Designing an antibody Fv against a NifU C-terminal domain protein

The target is a NIF system FeS cluster assembly NifU C-terminal domain-containing protein from Chloroflexota: MREKVEEVLRKIRPSLGGTAVALIDFNEGIVKVKILTSSCAAGVPKDMALEILEDQLKEEVPEVKEVIAE

The starting heavy and light variable domains, each numbered sequentially along its own chain, are: VH: EVQLVESGGGVVQPGRSLRLSCAASGFTFDTFSIHWVRQAPGKGLEWVAVISYYNYGEYYADSVKGRFTISRDNSKSTLYLQMNNLRAEDTAVYYCARRLNPHSVTPGGFLFAFAYWGQGTLVTVSS VL: QSVLTQPPSVSAAPGQKVTISCSGSSSNIGSFGVSWYQQLPGTAPKLLIYDNSERPSGIPDRFSGSKSGTSATLGITGLQTGDEADYYCGTYDSSRKGYVFGGGTKLTVL

Predicted starting complex, target first:
Amino acid sequence: MREKVEEVLRKIRPSLGGTAVALIDFNEGIVKVKILTSSCAAGVPKDMALEILEDQLKEEVPEVKEVIAE
Amino acid sequence: EVQLVESGGGVVQPGRSLRLSCAASGFTFDTFSIHWVRQAPGKGLEWVAVISYYNYGEYYADSVKGRFTISRDNSKSTLYLQMNNLRAEDTAVYYCARRLNPHSVTPGGFLFAFAYWGQGTLVTVSS
Amino acid sequence: QSVLTQPPSVSAAPGQKVTISCSGSSSNIGSFGVSWYQQLPGTAPKLLIYDNSERPSGIPDRFSGSKSGTSATLGITGLQTGDEADYYCGTYDSSRKGYVFGGGTKLTVL
């Protein structure tokens, strides 16, 4: 399950620009991530990044119930 | 079927306020960022604002910052635009727009694509 | 001036091909997927292309899109009189933390 989530994260990374996402944990349908933004390379804001992540993960990984940020 | 219906447009004097609504149906409103886009008569499209569903993040074009406030009421599936201190330059048709659904073939690309639009509501700011 | 630069107008004969350019910067086209919209007179815009080159369901394959660097291009082949419209490019801009459109291109089919 973790490998499927990481694959989705890699696929959406280009859409986020300079915003990076690291998987912290995936347990009982809850995906926990850390959103990393850079002052040098601007990307989508954190809440928009979370919207993309949650919608795409639910589309591709049926076990995902929720995405939360650290 | 996804539908977006704008309302609340009209003629107002400069310096006054107006509140626009966008009634949404045919999708789970709670899980989409929704945008306002405007078009002055005979001019091009200008993005105005977005409110995300996640933590209700609000983002504005520089031309409206400090004067306009976007909001949503998920219980009514309705998006709002409160427009204060209106200027002649705010005269436009105002559209609400929703992004594309997620797709496994094109992951992540859906956020920046406005697939659904209302018919718009006209705001005229005139003395 | 619009953030993204498009030619104000283009024209071609029925059955011909036309391209419409959209020029931006590293904070927009260079970093994020580009969408294209068709606006027929008196109507709301319609999504033609998203994520640089993808067509939503119902858009014929004679509409195509591409991106190189900080520029994007919409291609239309087999031009029809019903293609007379305004065309807009759009994408996210990280320096503005918002969406941006091009100024629009009026297509005339002669």

All structures and binding outcomes below come from computation, and none has been measured.

Variant 1. The substitution is heavy P107→E, in CDR-H3, where the proline rests against target K11 and Q56. It comes out behind the starting design in the prediction. The glutamate finds no lasting partner, and nearby heavy P102, S104 and F112 lose contacts too. Proline restricts the backbone, so it may hold this long loop in shape as well as supplying a surface.

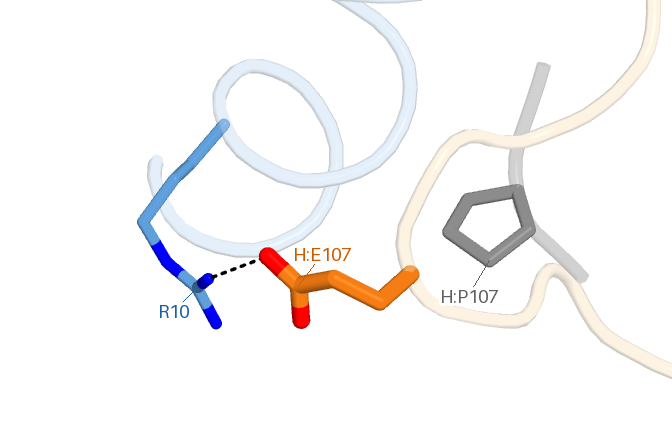
Heavy P107→E near target R10, with the old binder laid onto the new pose; in close-ups the old side chain is gray, the new one orange and target residues blue. Only one of the repeated predictions is pictured each time, with dashes for its possible hydrogen bonds; a bond that most other predictions lack is treated as absent in the text.

Variant 2. Light Y92→V and light S94→K both alter CDR-L3. The tyrosine lies against target V44 and P45, and the serine against target A42. Predicted affinity decreases sharply. The valine only grazes V44, while the lysine touches A42 and G43. Losing the broad ring from a nonpolar loop is a plausible cause, though the pair does not separate the two effects.

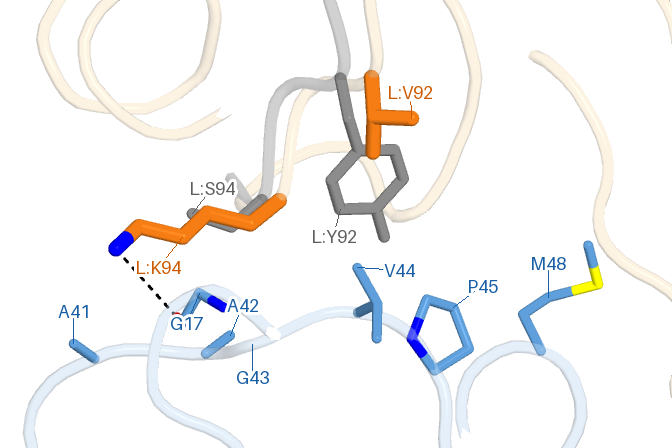
Light Y92→V and S94→K, with target G17, A41 to P45, and M48.

Variant 3. Heavy S33→D replaces a CDR-H1 serine that hydrogen-bonds to target E51 through both backbone and side chain. The variant ranks far lower. The aspartate puts a negative charge beside E51, and CDR-H2 loses contacts with target D47. A small neutral hydrogen-bond donor probably suits this spot, whereas a second carboxylate is repelled.

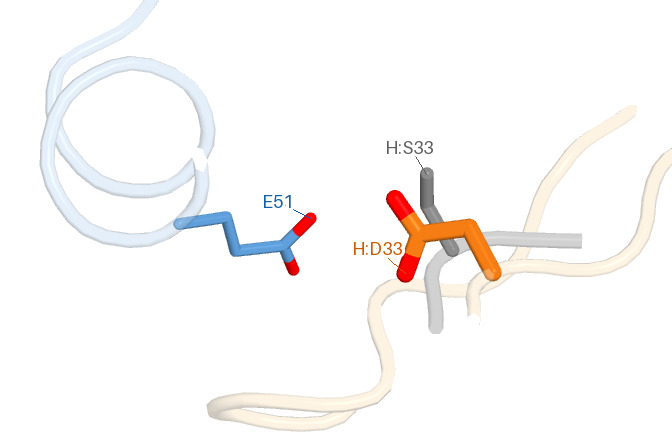
Heavy S33→D beside target E51.

Variant 4. Heavy Y54→N is paired with light Y92→L. The heavy tyrosine, in CDR-H2, contacts target D47 and L50 and hydrogen-bonds to the backbone of target V67; the light one covers target V44 and P45. The result is a large predicted loss. The model cannot place this binder reliably, so new contacts are unknown. Removing either ring could be responsible.

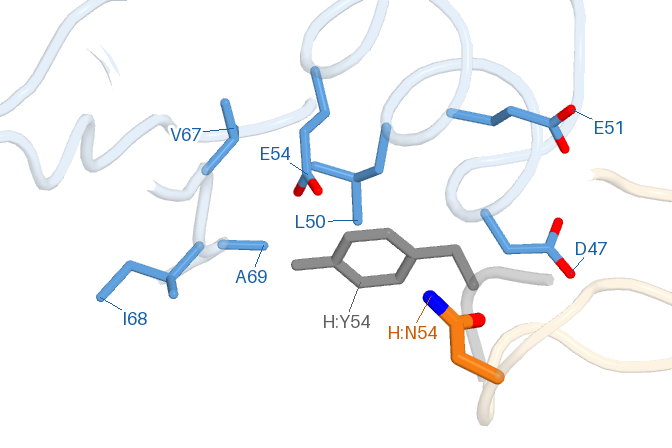
Heavy Y54→N laid onto the earlier design's pose, with target D47, L50, E51, E54 and V67 to A69.

Variant 5. Heavy L111→E changes a leucine touching target I52, and light F32→Q changes a CDR-L1 ring lying over target G17, G43 and V44. This is a much poorer predicted binder, with no dependable binding geometry. Both substitutions put polar groups against largely nonpolar surface. Burying them would cost hydration with little in return, but their shares of the loss are unknown.

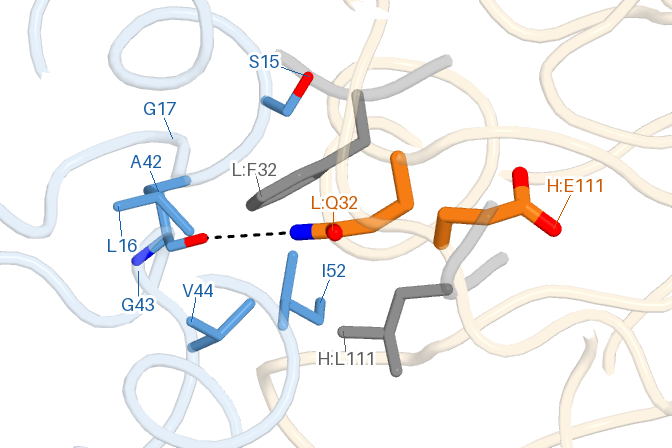
Heavy L111→E and light F32→Q, with target S15 to G17, A42 to V44, and I52.

Variant 6. Heavy R99→Y comes with light S94→R. Heavy R99, at the base of CDR-H3, forms salt bridges with target E51 and D55, and light S94 touches target A42. The pair falls far behind in the prediction, and its placement is uncertain. Tyrosine cannot balance the acidic residues as arginine does, which is a likely cost. The bulky new light-chain arginine may also contribute.

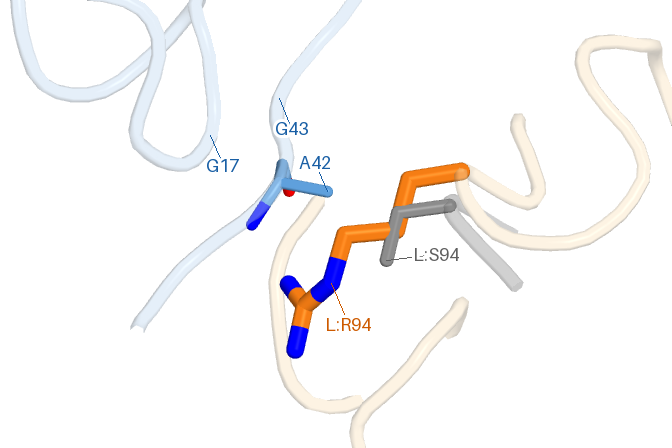
Light S94→R, with target G17, A42 and G43.

Variant 7. Heavy Y53→L and heavy Y54→A replace neighboring CDR-H2 tyrosines. The first leans on target E51 and hydrogen-bonds to E54, while the second reaches target D47, L50 and the V67 backbone. Predicted affinity drops steeply, and no trustworthy complex emerges. The pair gives up both ring surface and hydroxyl groups, which probably matters on a helix face mixing acidic and nonpolar side chains.

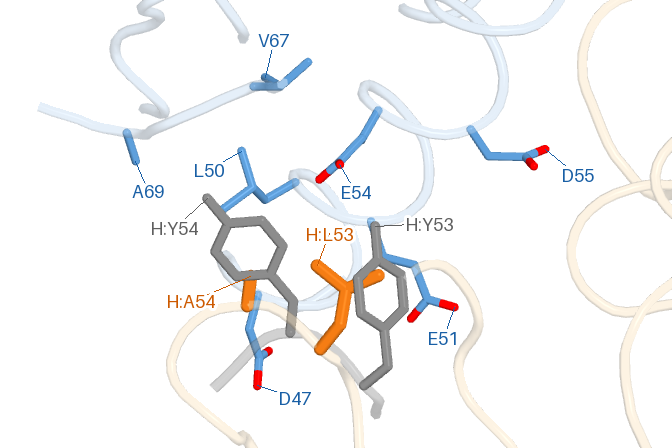
Heavy Y53→L and Y54→A, with target D47, L50, E51, E54, D55, V67 and A69.

Variant 8. Light Y92→Q alone replaces the ring over target V44 and P45. It ranks far below the working design, still the starting sequence, and the model settles on no clear arrangement. Here the loss belongs to one position. Together with the valine and leucine variants, it suggests that this patch favors a broad aromatic face over a smaller side chain, polar or not.

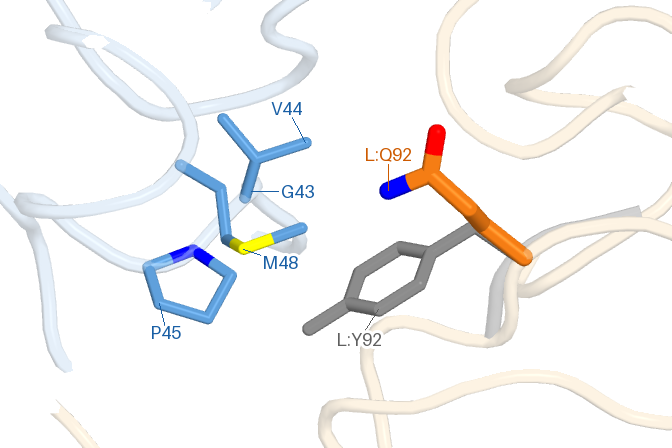
Light Y92→Q, with target G43 to P45 and M48.

Variant 9. Heavy F110→Y adds a hydroxyl to a ring touching target I52, D55 and Q56, and light G33→A adds a methyl group at a position with no stable target contact. The variant is a better predicted binder and becomes the working design, carrying both substitutions forward. The tyrosine stays against I52 and Q56, leaves D55, and forms a hydrogen bond to Q56. That bond may explain the gain, although the alanine, still out of contact, could help by stiffening CDR-L1.

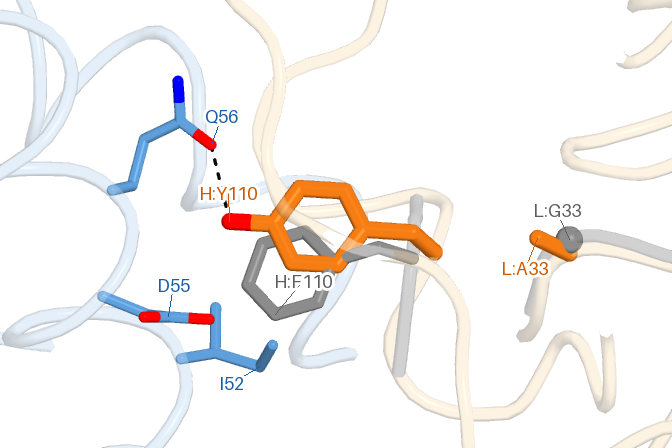
Heavy F110→Y and light G33→A, with target I52, D55 and Q56.

Variant 10. Heavy P102→A changes a CDR-H3 proline lying against target D55 and E59. Predicted affinity increases, and the alanine joins the working design. It touches D55 but no longer E59, so the contacts do not explain the improvement. A freer backbone may let the loop settle more comfortably.

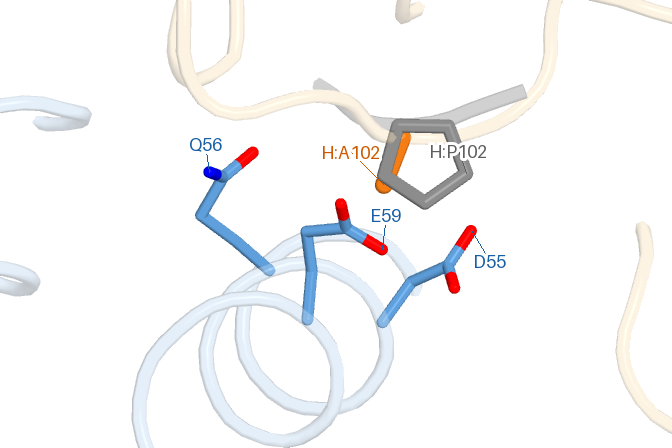
Heavy P102→A, with target D55, Q56 and E59.

Variant 11. Heavy G109→I puts a branched side chain on a residue whose backbone hydrogen-bonds to target S15. It ranks lower than the working design and is set aside. The isoleucine meets target I12 and S15, and heavy A102 and H103 gain contacts with target D55 and E59. However, the backbone bonds from heavy G108 and position 109 to S15 disappear, as does that from heavy H103 to target Q56. Glycine probably permits a close approach worth more than the added packing.

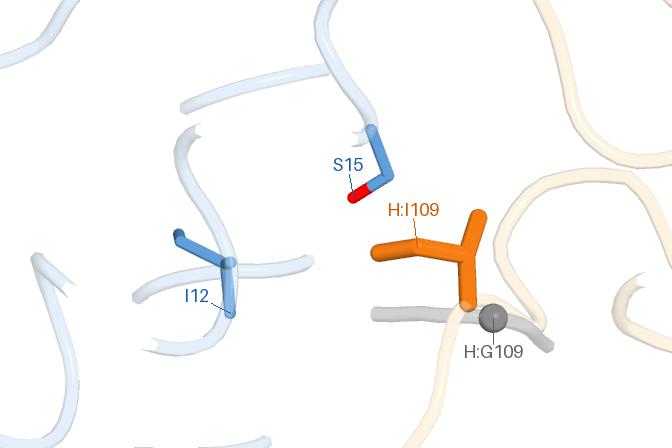
Heavy G109→I, with target I12 and S15.

Variant 12. Heavy S33→R returns to the serine that hydrogen-bonds to target E51 and, in the working design, also touches target M48. The prediction shows a large loss. The arginine keeps the M48 contact and forms a salt bridge with E51, but the serine's hydrogen bonds vanish, along with those from heavy G57 to target D47 and heavy G109 to target S15. Since both charges fare badly here, the site probably needs a small neutral residue.

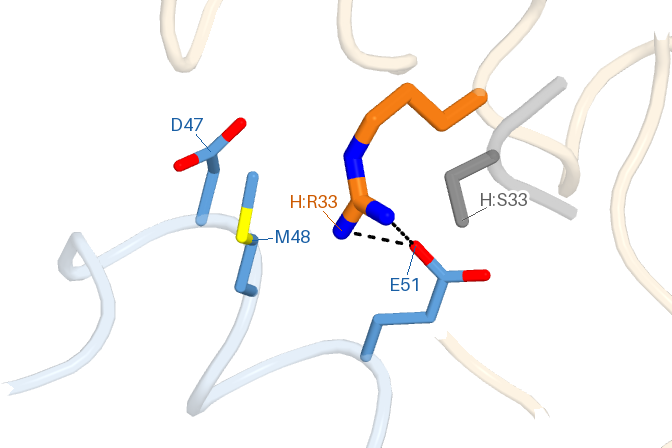
Heavy S33→R, with target D47, M48 and E51.

Variant 13. Heavy S52→Q lengthens a CDR-H2 residue that touches and hydrogen-bonds to target D47. It ranks about level with the working design and is not kept. The glutamine still touches D47, but neither it nor heavy G57 hydrogen-bonds there. New contacts, including heavy Y54 with target L50 and heavy Y59 with target M48, may compensate.

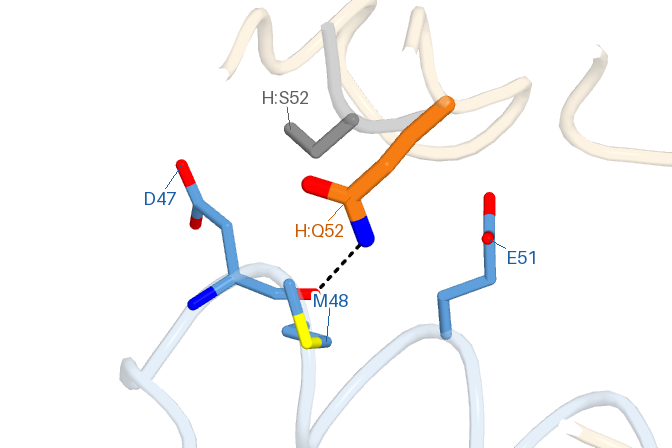
Heavy S52→Q, with target D47, M48 and E51.

Variant 14. Heavy S33→D is combined with light Y92→S, replacing the serine at target M48 and E51 and the ring at target V44 and P45. The variant comes out far behind in the prediction, without a reliable docked structure. This agrees with variants 3 and 8, where changing either position alone is costly. Charge repulsion and lost packing probably both apply.

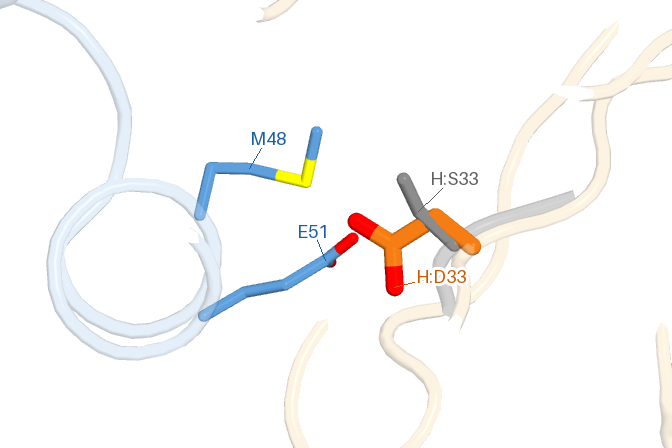
Heavy S33→D laid onto the earlier design's pose, with target M48 and E51.

Variant 15. Heavy L111→A shortens the side chain on target I52, and heavy F114→L changes a residue with no persistent target contact. Predicted affinity is essentially unchanged, and neither substitution is retained. The alanine still reaches I52, and the leucine remains out of contact. Position 111 thus seems to tolerate a smaller nonpolar residue, at least in this pairing; the loss in variant 5 may reflect the glutamate's charge or the accompanying light-chain substitution.

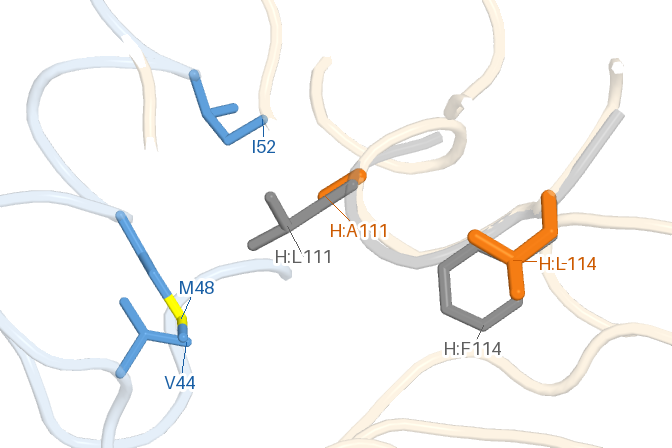
Heavy L111→A and F114→L, with target V44, M48 and I52.

Variant 16. Heavy N101→S alters a residue with no regular target partner, and heavy H103→R alters one whose backbone hydrogen-bonds to target Q56. The variant roughly ties in the prediction, so the working design stands. The serine just brushes target D55. The arginine keeps the backbone bond but forms no salt bridge despite the acidic surroundings, which may be why its charge brings no evident benefit.

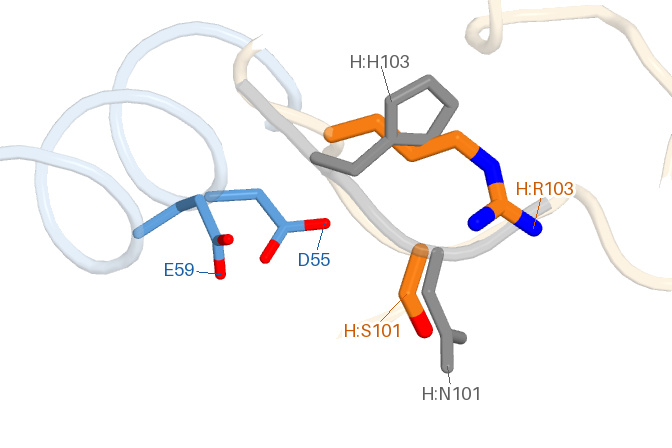
Heavy N101→S and H103→R, with target D55 and E59.

The best design overall is variant 10, which carries heavy P102→A, heavy F110→Y and light G33→A. It is a much better predicted binder than the start, and its modelled interface is moderately confident. Its sequence is: VH: EVQLVESGGGVVQPGRSLRLSCAASGFTFDTFSIHWVRQAPGKGLEWVAVISYYNYGEYYADSVKGRFTISRDNSKSTLYLQMNNLRAEDTAVYYCARRLNAHSVTPGGYLFAFAYWGQGTLVTVSS VL: QSVLTQPPSVSAAPGQKVTISCSGSSSNIGSFAVSWYQQLPGTAPKLLIYDNSERPSGIPDRFSGSKSGTSATLGITGLQTGDEADYYCGTYDSSRKGYVFGGGTKLTVL

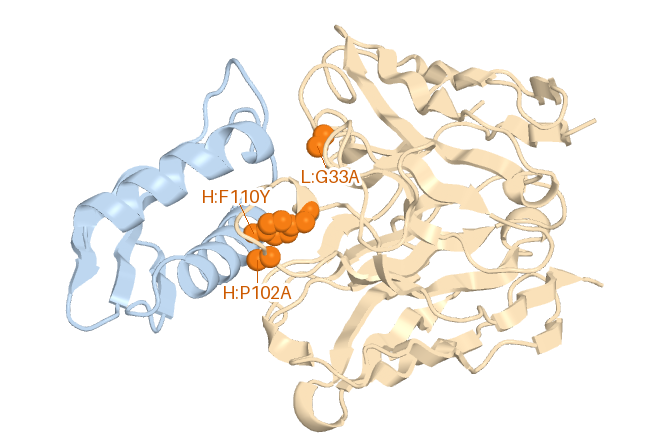
The whole final complex, with the target pale blue, the binder pale orange and side chains that differ from the start as orange spheres.

The predictions favor a binder that pairs the target's acidic helix with well-placed donors and covers the adjoining nonpolar surface with rings. Target E51 is best served by a small neutral serine at heavy 33, with heavy R99 balancing E51 and D55. Target D47 takes hydrogen bonds from heavy S52, G57 and Y59, though glutamine is tolerated at 52. Over the target loop at G43 to P45, light Y92 has the clearest support. Keeping light F32 and heavy Y53, Y54 and R99 also looks prudent, but these are tested only in pairs, and Y54 has no steady contact in the final model.

In CDR-H3, the predictions favor alanine at heavy 102, proline at 107, and glycine at 109 for a close backbone approach to target S15. Tyrosine at heavy 110, tested alongside light A33, fits target I52 and Q56, and a nonpolar residue at heavy 111 suits I52. The changes to avoid are a charge of either sign at heavy 33, glutamate at heavy 107, bulk at heavy 109 and loss of the ring at light 92. A new salt bridge or extra packing brings no predicted gain here when it displaces the hydrogen bonds around it.